Side-chain replacements in a minibinder designed against NATD1

The target was the protein NATD1. Its binding site combined a helical patch around a tryptophan and a lysine with a neighbouring strand and a glycine-containing loop.

Target sequence: MAHSVLDSMDPSSSIRVEHDRKRRQFSVRLNGCHDRAVLLYEYVGKKTVDLQHTEVPDAFRGRGIAKHLAKAAMDFVVEEDLKAHLTCWYIQKYVKENPLPQYLERLQP

Starting sequence of the 71-residue binder: SSEDDEDVDEIVDLAKEYLKENGAASKKAIEKAVELIRENGVPKSEIPLAVDYIIDWAEENGLTIEEEEEG

In silico complex, binder last:
Amino acid sequence: MAHSVLDSMDPSSSIRVEHDRKRRQFSVRLNGCHDRAVLLYEYVGKKTVDLQHTEVPDAFRGRGIAKHLAKAAMDFVVEEDLKAHLTCWYIQKYVKENPLPQYLERLQP
Amino acid sequence: SSEDDEDVDEIVDLAKEYLKENGAASKKAIEKAVELIRENGVPKSEIPLAVDYIIDWAEENGLTIEEEEEG
Repeated sequence: MAHSVLDSMDPSSSIRVEHDRKRRQFSVRLNGCHDRAVLLYEYVGKKTVDLQHTEVPDAFRGRGIAKHLAKAAMDFVVEEDLKAHLTCWYIQKYVKENPLPQYLERLQP
Repeated sequence: SSEDDEDVDEIVDLAKEYLKENGAASKKAIEKAVELIRENGVPKSEIPLAVDYIIDWAEENGLTIEEEEEG
């Protein structure tokens, strides 16, 4: 599984999401740019996170960056067996429009 | 579900409704949707995110953006 995924990646889709567990954020950095697009979360219980805020700098707009952040965050929730409250408007729309069963079962109001 | 997030959510939905009613088949329709986001008071820090969403949403919903880059 892991090998075939790497072999099929399109170089033009090389957006890399970094996950800083200590800062509780996902981020994307563009080459030569100090700015980052970020998605911030907090633990609100032992196994529950609140996905709180997404910011995309002006230079990043229209590049599909935020979608990659939201996916990384939801995949993290699934992989870590967590529940999630969605405060961020962007992630609410992302899940509503990508209603994968594994995402939906993790949501808490 | 802070009030600020709910306000942006509603303004983004307004832009989506514009695209649905006018067919997002053209660059002009996308530009107008972006103008709606800006005119309805979305904070400047949120505009890039809202624009990113609208463009992605239009493409994913089969509303063809007038193609200069569709290969």

The binder initially met target Trp89, Tyr90 and Lys93 through its first and third helices, the third also reaching the loop at target Gly62. All structures and binding effects were computed and would need experimental confirmation. Each variant was compared with the parent sequence, the best design up to that point.

1. The D5S+L49F change was predicted to hurt binding severely. In the first helix, Ser5 lost aspartate's hydrogen bond to the target Trp89 backbone; in the third, Phe49 gave up leucine's packing against target Val56 and Trp89. Either replacement could have been responsible.

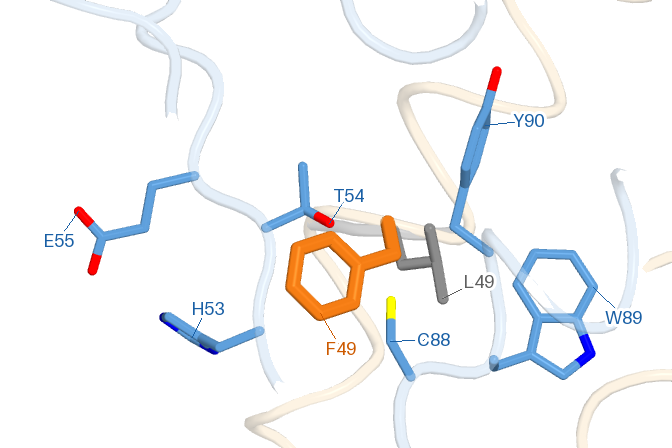
L49F near target Thr54, Trp89 and Tyr90, with the old binder laid onto the new pose (old side chain gray, new orange, target residues blue). The close-ups each come from a single predicted structure, whose polar contacts are dashed; some don't hold up in repeat predictions, and the text doesn't count them.

2. P48L+V51D was evaluated for binding, and the prediction was strongly unfavorable. Both third-helix positions had only grazed the target loop spanning Val56 to Arg61. The variant could not be placed reliably, and those light contacts did not explain why.

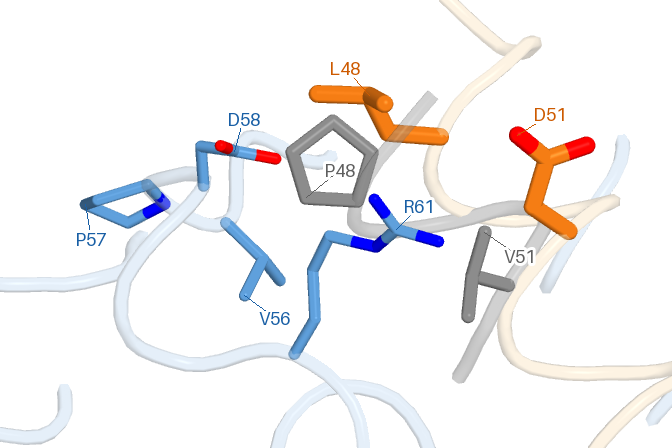
P48L+V51D beside target Val56, Pro57, Asp58 and Arg61.

3. Computed against the parent sequence, V8I was positive for binding. This first-helix position rested on target Trp89 before and after, so isoleucine's extra carbon may simply have covered the indole ring better. The replacement was carried forward.

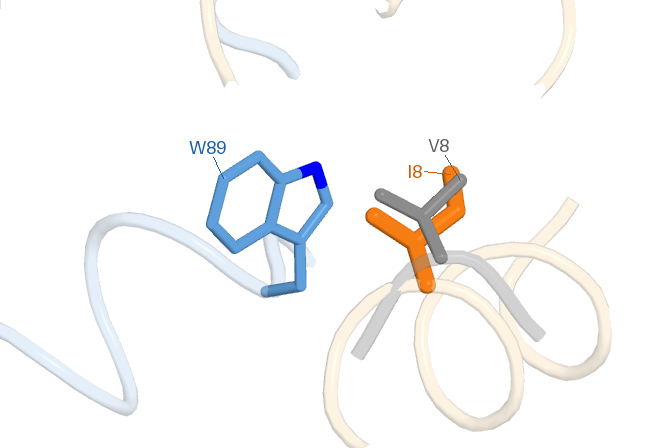
V8I beside target Trp89.

4. For the D5A+I37V+P48D+Y53W variant, predicted affinity declined sharply. Ala5 lost the backbone hydrogen bond, while third-helix Trp53 lost tyrosine's packing on target Trp89 and hydrogen bond to target Glu97. Asp48 formed a salt bridge with target Arg61 but lay near the like-charged Asp58. Position 37, in the second helix, stayed off the interface.

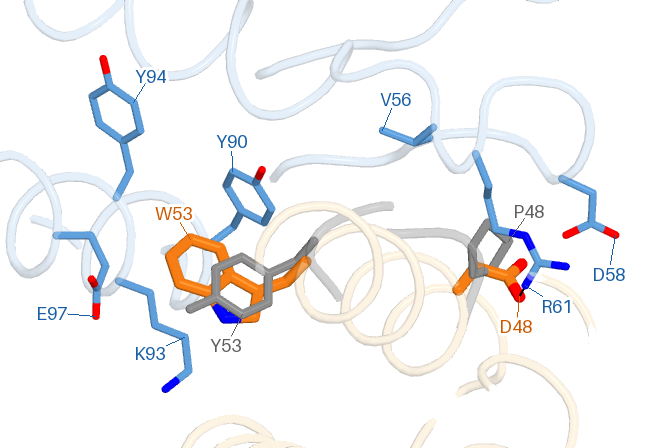
Y53W and P48D with target Asp58, Arg61, Tyr90, Lys93 and Glu97.

5. The D5G+P48K+Y53Q+D56N change hurt predicted binding greatly, leaving no dependable model of the complex. It removed the ring at binder position 53, the carboxylate paired with target Lys67 and the side chain at position 5, whose separate effects could not be distinguished.

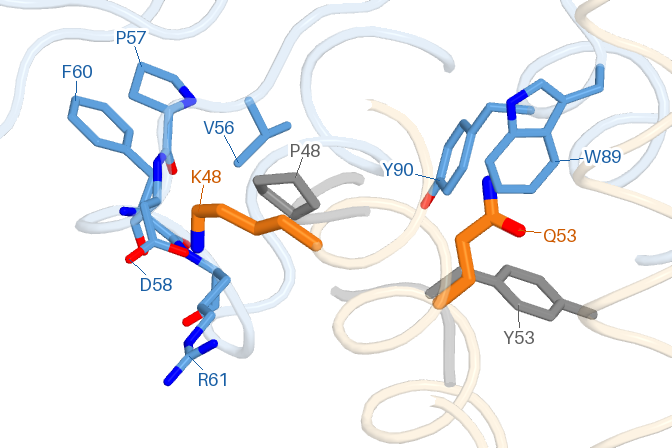
Y53Q and P48K, laid onto the earlier pose, with target Asp58, Arg61, Trp89 and Tyr90.

6. D5A was evaluated alone, and the computed result was unfavorable. Alanine still touched target Trp89 but lost the hydrogen bond to its backbone and the packing on target Cys88. Aspartate plausibly anchored the first helix here through a polar contact that a methyl group cannot make.

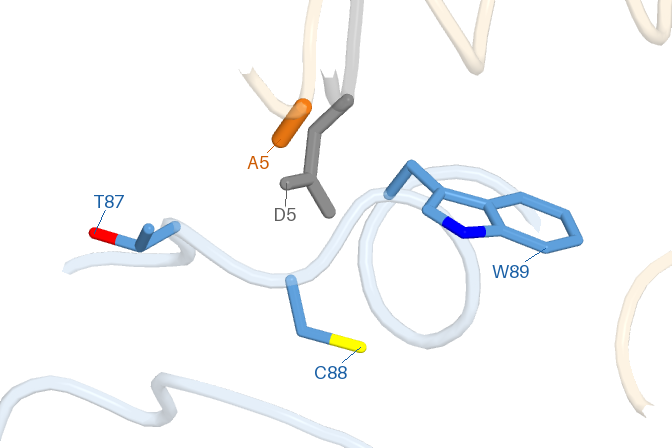
D5A beside target Thr87, Cys88 and Trp89.

7. Relative to the parent sequence, Y53D was computed to be strongly negative for binding. Tyrosine had lain against target Trp89, Tyr90, Lys93 and Glu97; with aspartate, no reliable pose emerged. A short, charged side chain probably could not fill this partly aromatic site.

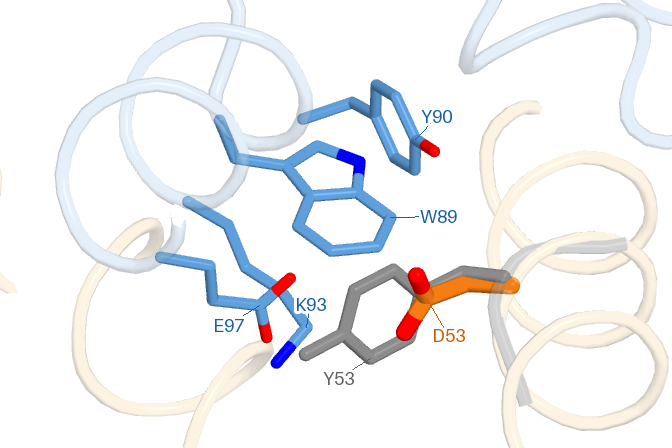
Y53D with target Trp89, Tyr90, Lys93 and Glu97.

8. For the D52Q variant, modelled affinity fell steeply. Third-helix Asp52 had hydrogen-bonded to the target backbone at Gly62, Arg63 and Gly64, whereas glutamine kept only the Gly62 bond. The binder shifted, taking Asp5 and Ile8 off target Trp89. A compact carboxylate appeared better suited to the loop's backbone amides than a longer, neutral group.

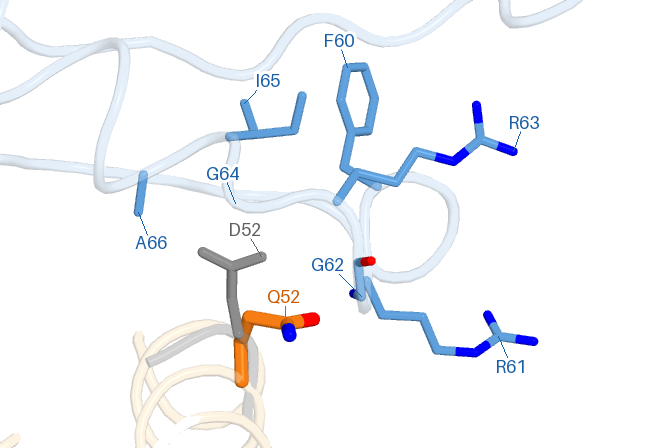
D52Q at the target loop containing Gly62, Arg63 and Gly64.

9. The D5E+R38E change was predicted to hurt binding. Although second-helix Glu38 no longer placed a positive charge near target Arg61, neither new glutamate made a lasting contact. The binder moved, and its Ile8 and Val12 left target Trp89.

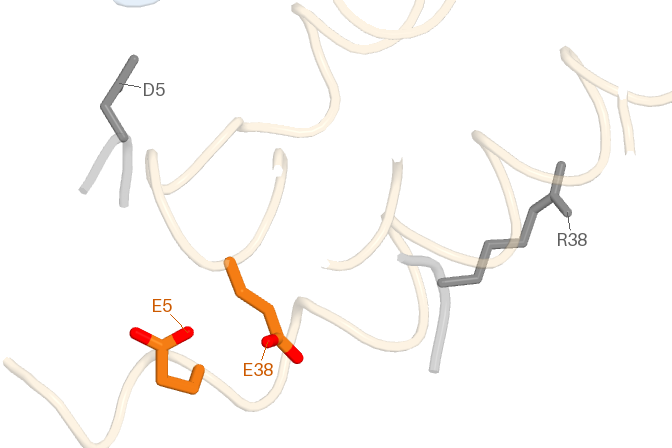
D5E+R38E, with the old binder laid onto the new pose and no target residue close enough to be drawn.

10. S2L+L49W+D52L+I55Q was assessed, and the prediction was markedly unfavorable. Trp49 gained a hydrogen bond to target Thr54 but left target Trp89, and Leu52 could not hydrogen-bond to the loop as aspartate had. Gln55 moved from target Gly62 to Arg61, Leu2 made no stable contact, and the pose shifted.

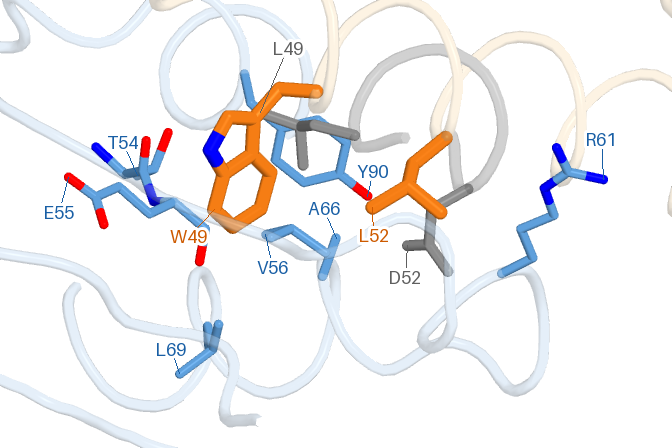
L49W and D52L with target Thr54, Val56, Arg61 and Tyr90.

11. Computed against the parent sequence, S2P+D5A+D9M+E46D was flat for binding and was not retained. First-helix Met9 exchanged a salt bridge with target Lys93 for packing on Trp89, Gln92 and Lys93. Asp46 preserved the hydrogen bond to target Trp89, and Pro2 lay off the interface. Since D5A alone had been detrimental, the other replacements apparently compensated, perhaps through methionine.

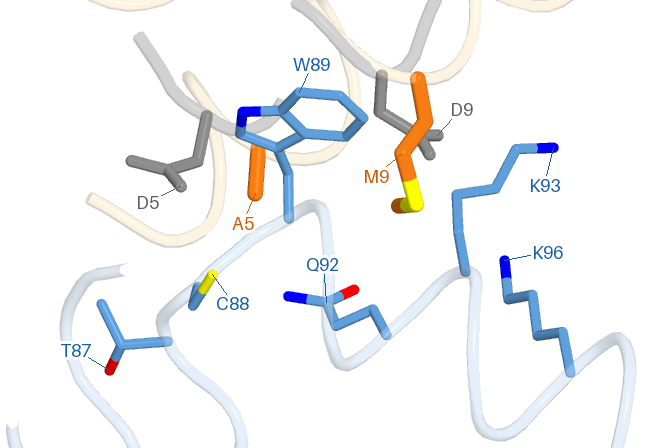
D9M and D5A with target Trp89, Gln92 and Lys93.

12. For the D5N+L49Q+V51Q+I55A variant, predicted affinity dropped substantially. Asn5, Gln49 and Gln51 formed hydrogen bonds with target Thr87, Thr54 and Arg61, respectively. However, position 49 lost its packing on target Val56 and Trp89, and Ala55 no longer reached target Gly62. The new polar contacts seemingly did not repay the lost nonpolar ones.

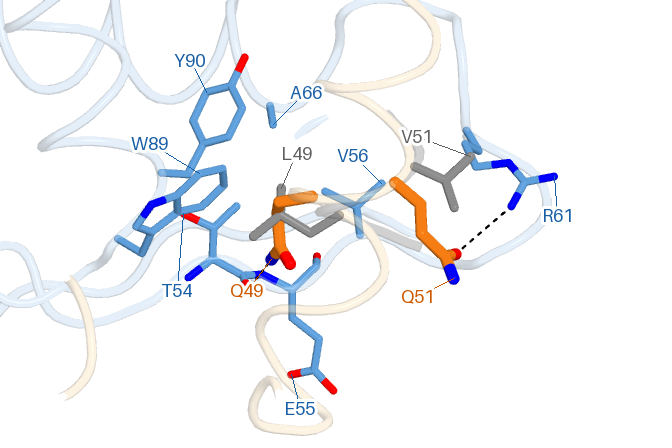
L49Q and V51Q with target Thr54, Val56, Arg61 and Trp89.

13. The Y53W change by itself was predicted to hurt binding severely. Tryptophan packed against the same target residues as tyrosine but lacked the hydrogen bond to target Glu97. So small a contact difference hardly explained the decline; the larger ring may have fitted poorly.

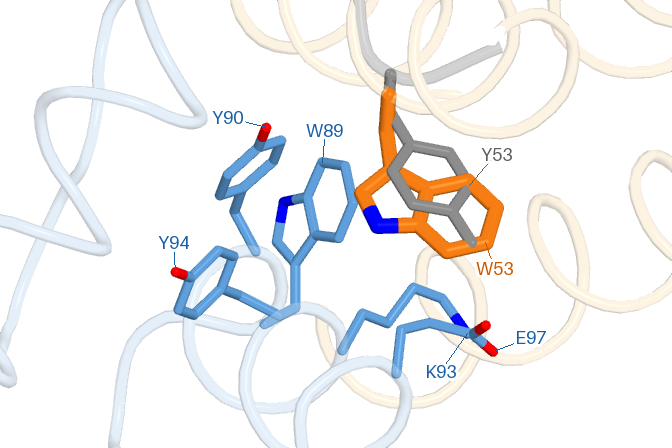
Y53W with target Trp89, Tyr90, Lys93 and Glu97.

14. D5Q+D9N+P48E+D52E was evaluated, and the computed result was strongly unfavorable. Glu52 lost the loop hydrogen bonds despite keeping the charge, suggesting that length mattered there. Glu48 approached the like-charged target Asp58, and Asn9 traded the salt bridge with target Lys93 for a hydrogen bond to Trp89. Gln5 bonded to target Thr87 and Gln92 instead of Trp89.

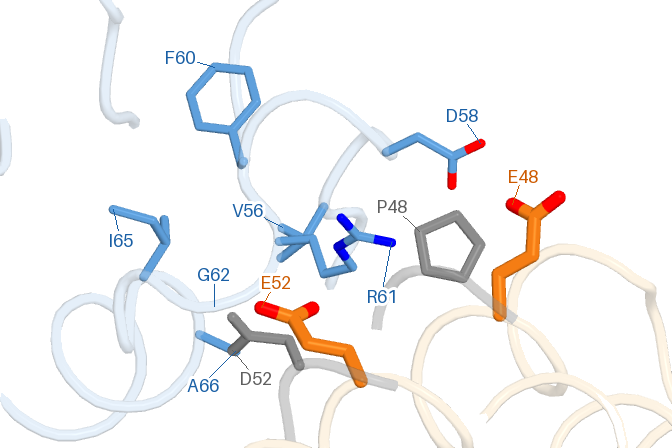
D52E and P48E with target Asp58, Arg61 and Gly62.

15. Against the parent sequence, D9M+E17D+L36I+P48T was computed to be positive for binding. Met9 packed on target Gln92 and Lys93 in place of the salt bridge, while Thr48 touched the target loop more lightly than proline had. Positions 17 and 36 remained off the interface. Methionine may have suited the aliphatic stems of those target side chains, but its contribution was not isolated. All four replacements were carried forward.

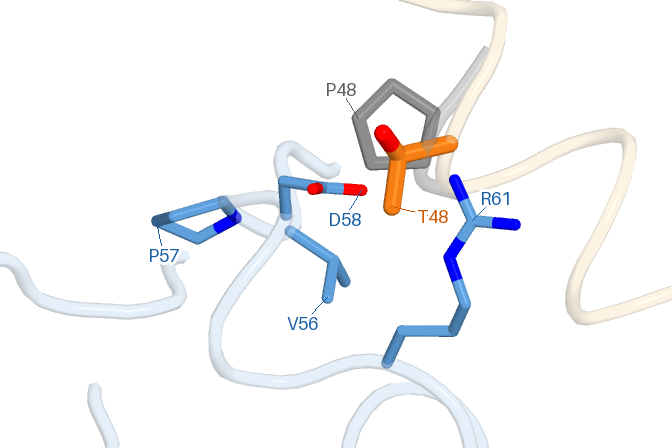
P48T beside target Val56, Pro57, Asp58 and Arg61.

16. For the Y53W variant of this new parent sequence, predicted affinity declined sharply. Trp53 lost contact with target Trp89 and the hydrogen bond to target Glu97, and binder Asp5 lost its backbone hydrogen bond. The bulkier ring again appeared difficult to accommodate.

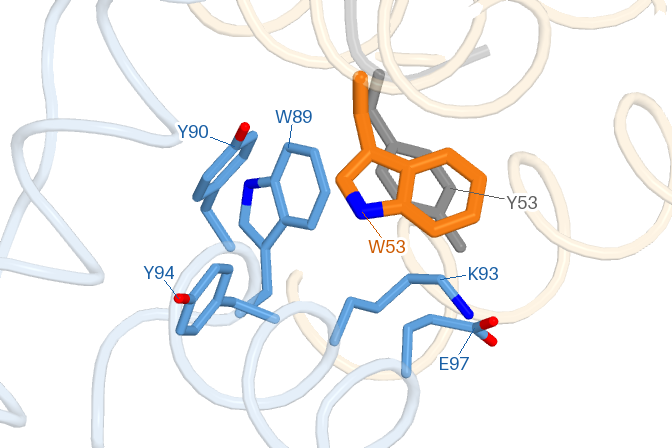
Y53W among target Trp89, Tyr90, Lys93, Tyr94 and Glu97.

17. The K16E+E60Q change was predicted to help binding. First-helix Lys16 had paired with target Glu97 while lying near Lys93; glutamate reversed this, pairing with Lys93 and lying near Glu97. Third-helix Gln60 gave up a salt bridge with target Lys67. Neutralizing Lys93 may have mattered more, although the replacements were not tested separately. Binder Tyr53 also lost its hydrogen bond to target Glu97, which thus seemed dispensable. Both replacements were carried forward.

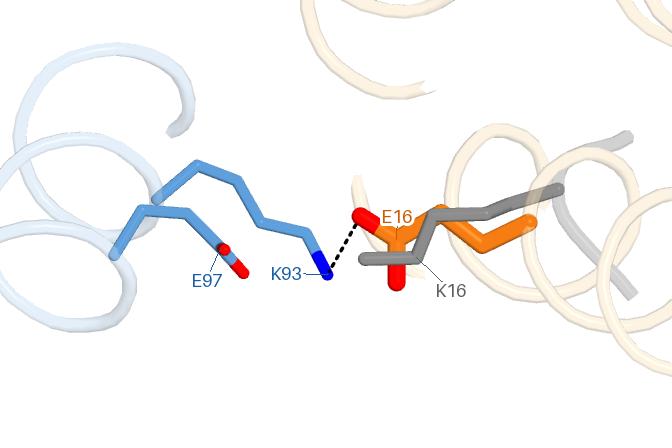
K16E with target Lys93 and Glu97.

18. D4R+E69F was evaluated, and the prediction was neutral. First-helix Arg4 only brushed target His53, where aspartate had made no contact, and position 69, in the terminal loop, stayed away from the target. Binder Asp56 lost its salt bridge with target Lys67. The parent sequence was retained.

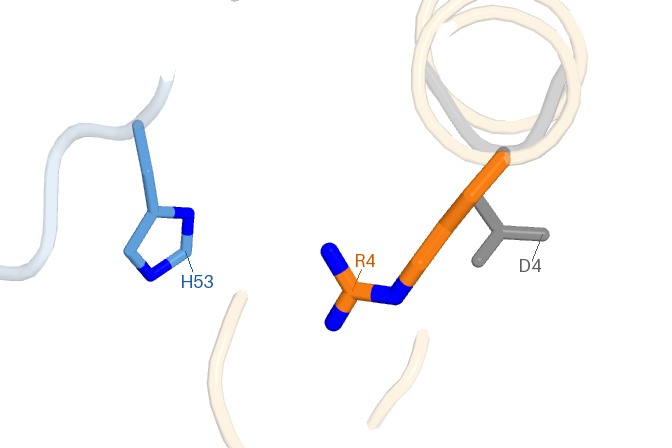
D4R near target His53.

The best design was variant 17, which combined V8I+D9M+K16E+E17D+L36I+P48T+E60Q. It was predicted to bind far better than the starting sequence, with a confidently modelled interface.

Final sequence: SSEDDEDIMEIVDLAEDYLKENGAASKKAIEKAVEIIRENGVPKSEITLAVDYIIDWAEQNGLTIEEEEEG

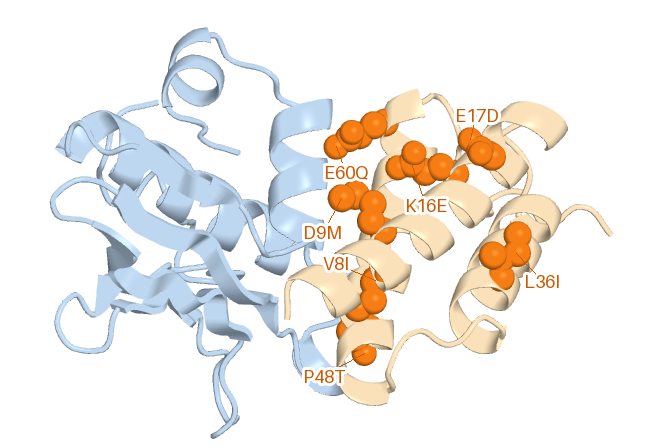
The final complex, with the target pale blue, the binder pale orange and side chains differing from the start as orange spheres.

The predictions favored a nonpolar surface around target Trp89, supplied by binder Ile8, Met9, Val12, Leu49, Ala50 and Tyr53, with hydrogen bonds from Asp5 and Glu46 at its edge. They favored short carboxylates against exposed target backbone, Asp5 at Trp89 and Asp52 at Gly62, and acidic partners for the target's lysines, Asp13 and Glu16 for Lys93 and Asp56 for Lys67. Threonine was accommodated at binder position 48, hydrogen-bonding to target Asp58 in the final model.

The clearest things to avoid, by these predictions, were tryptophan or aspartate in place of binder Tyr53, glutamine in place of Asp52 and alanine in place of Asp5. Aromatic or polar replacements of binder Leu49 and acidic residues at position 48 also fared poorly, but only in combinations, so the evidence against them was weaker.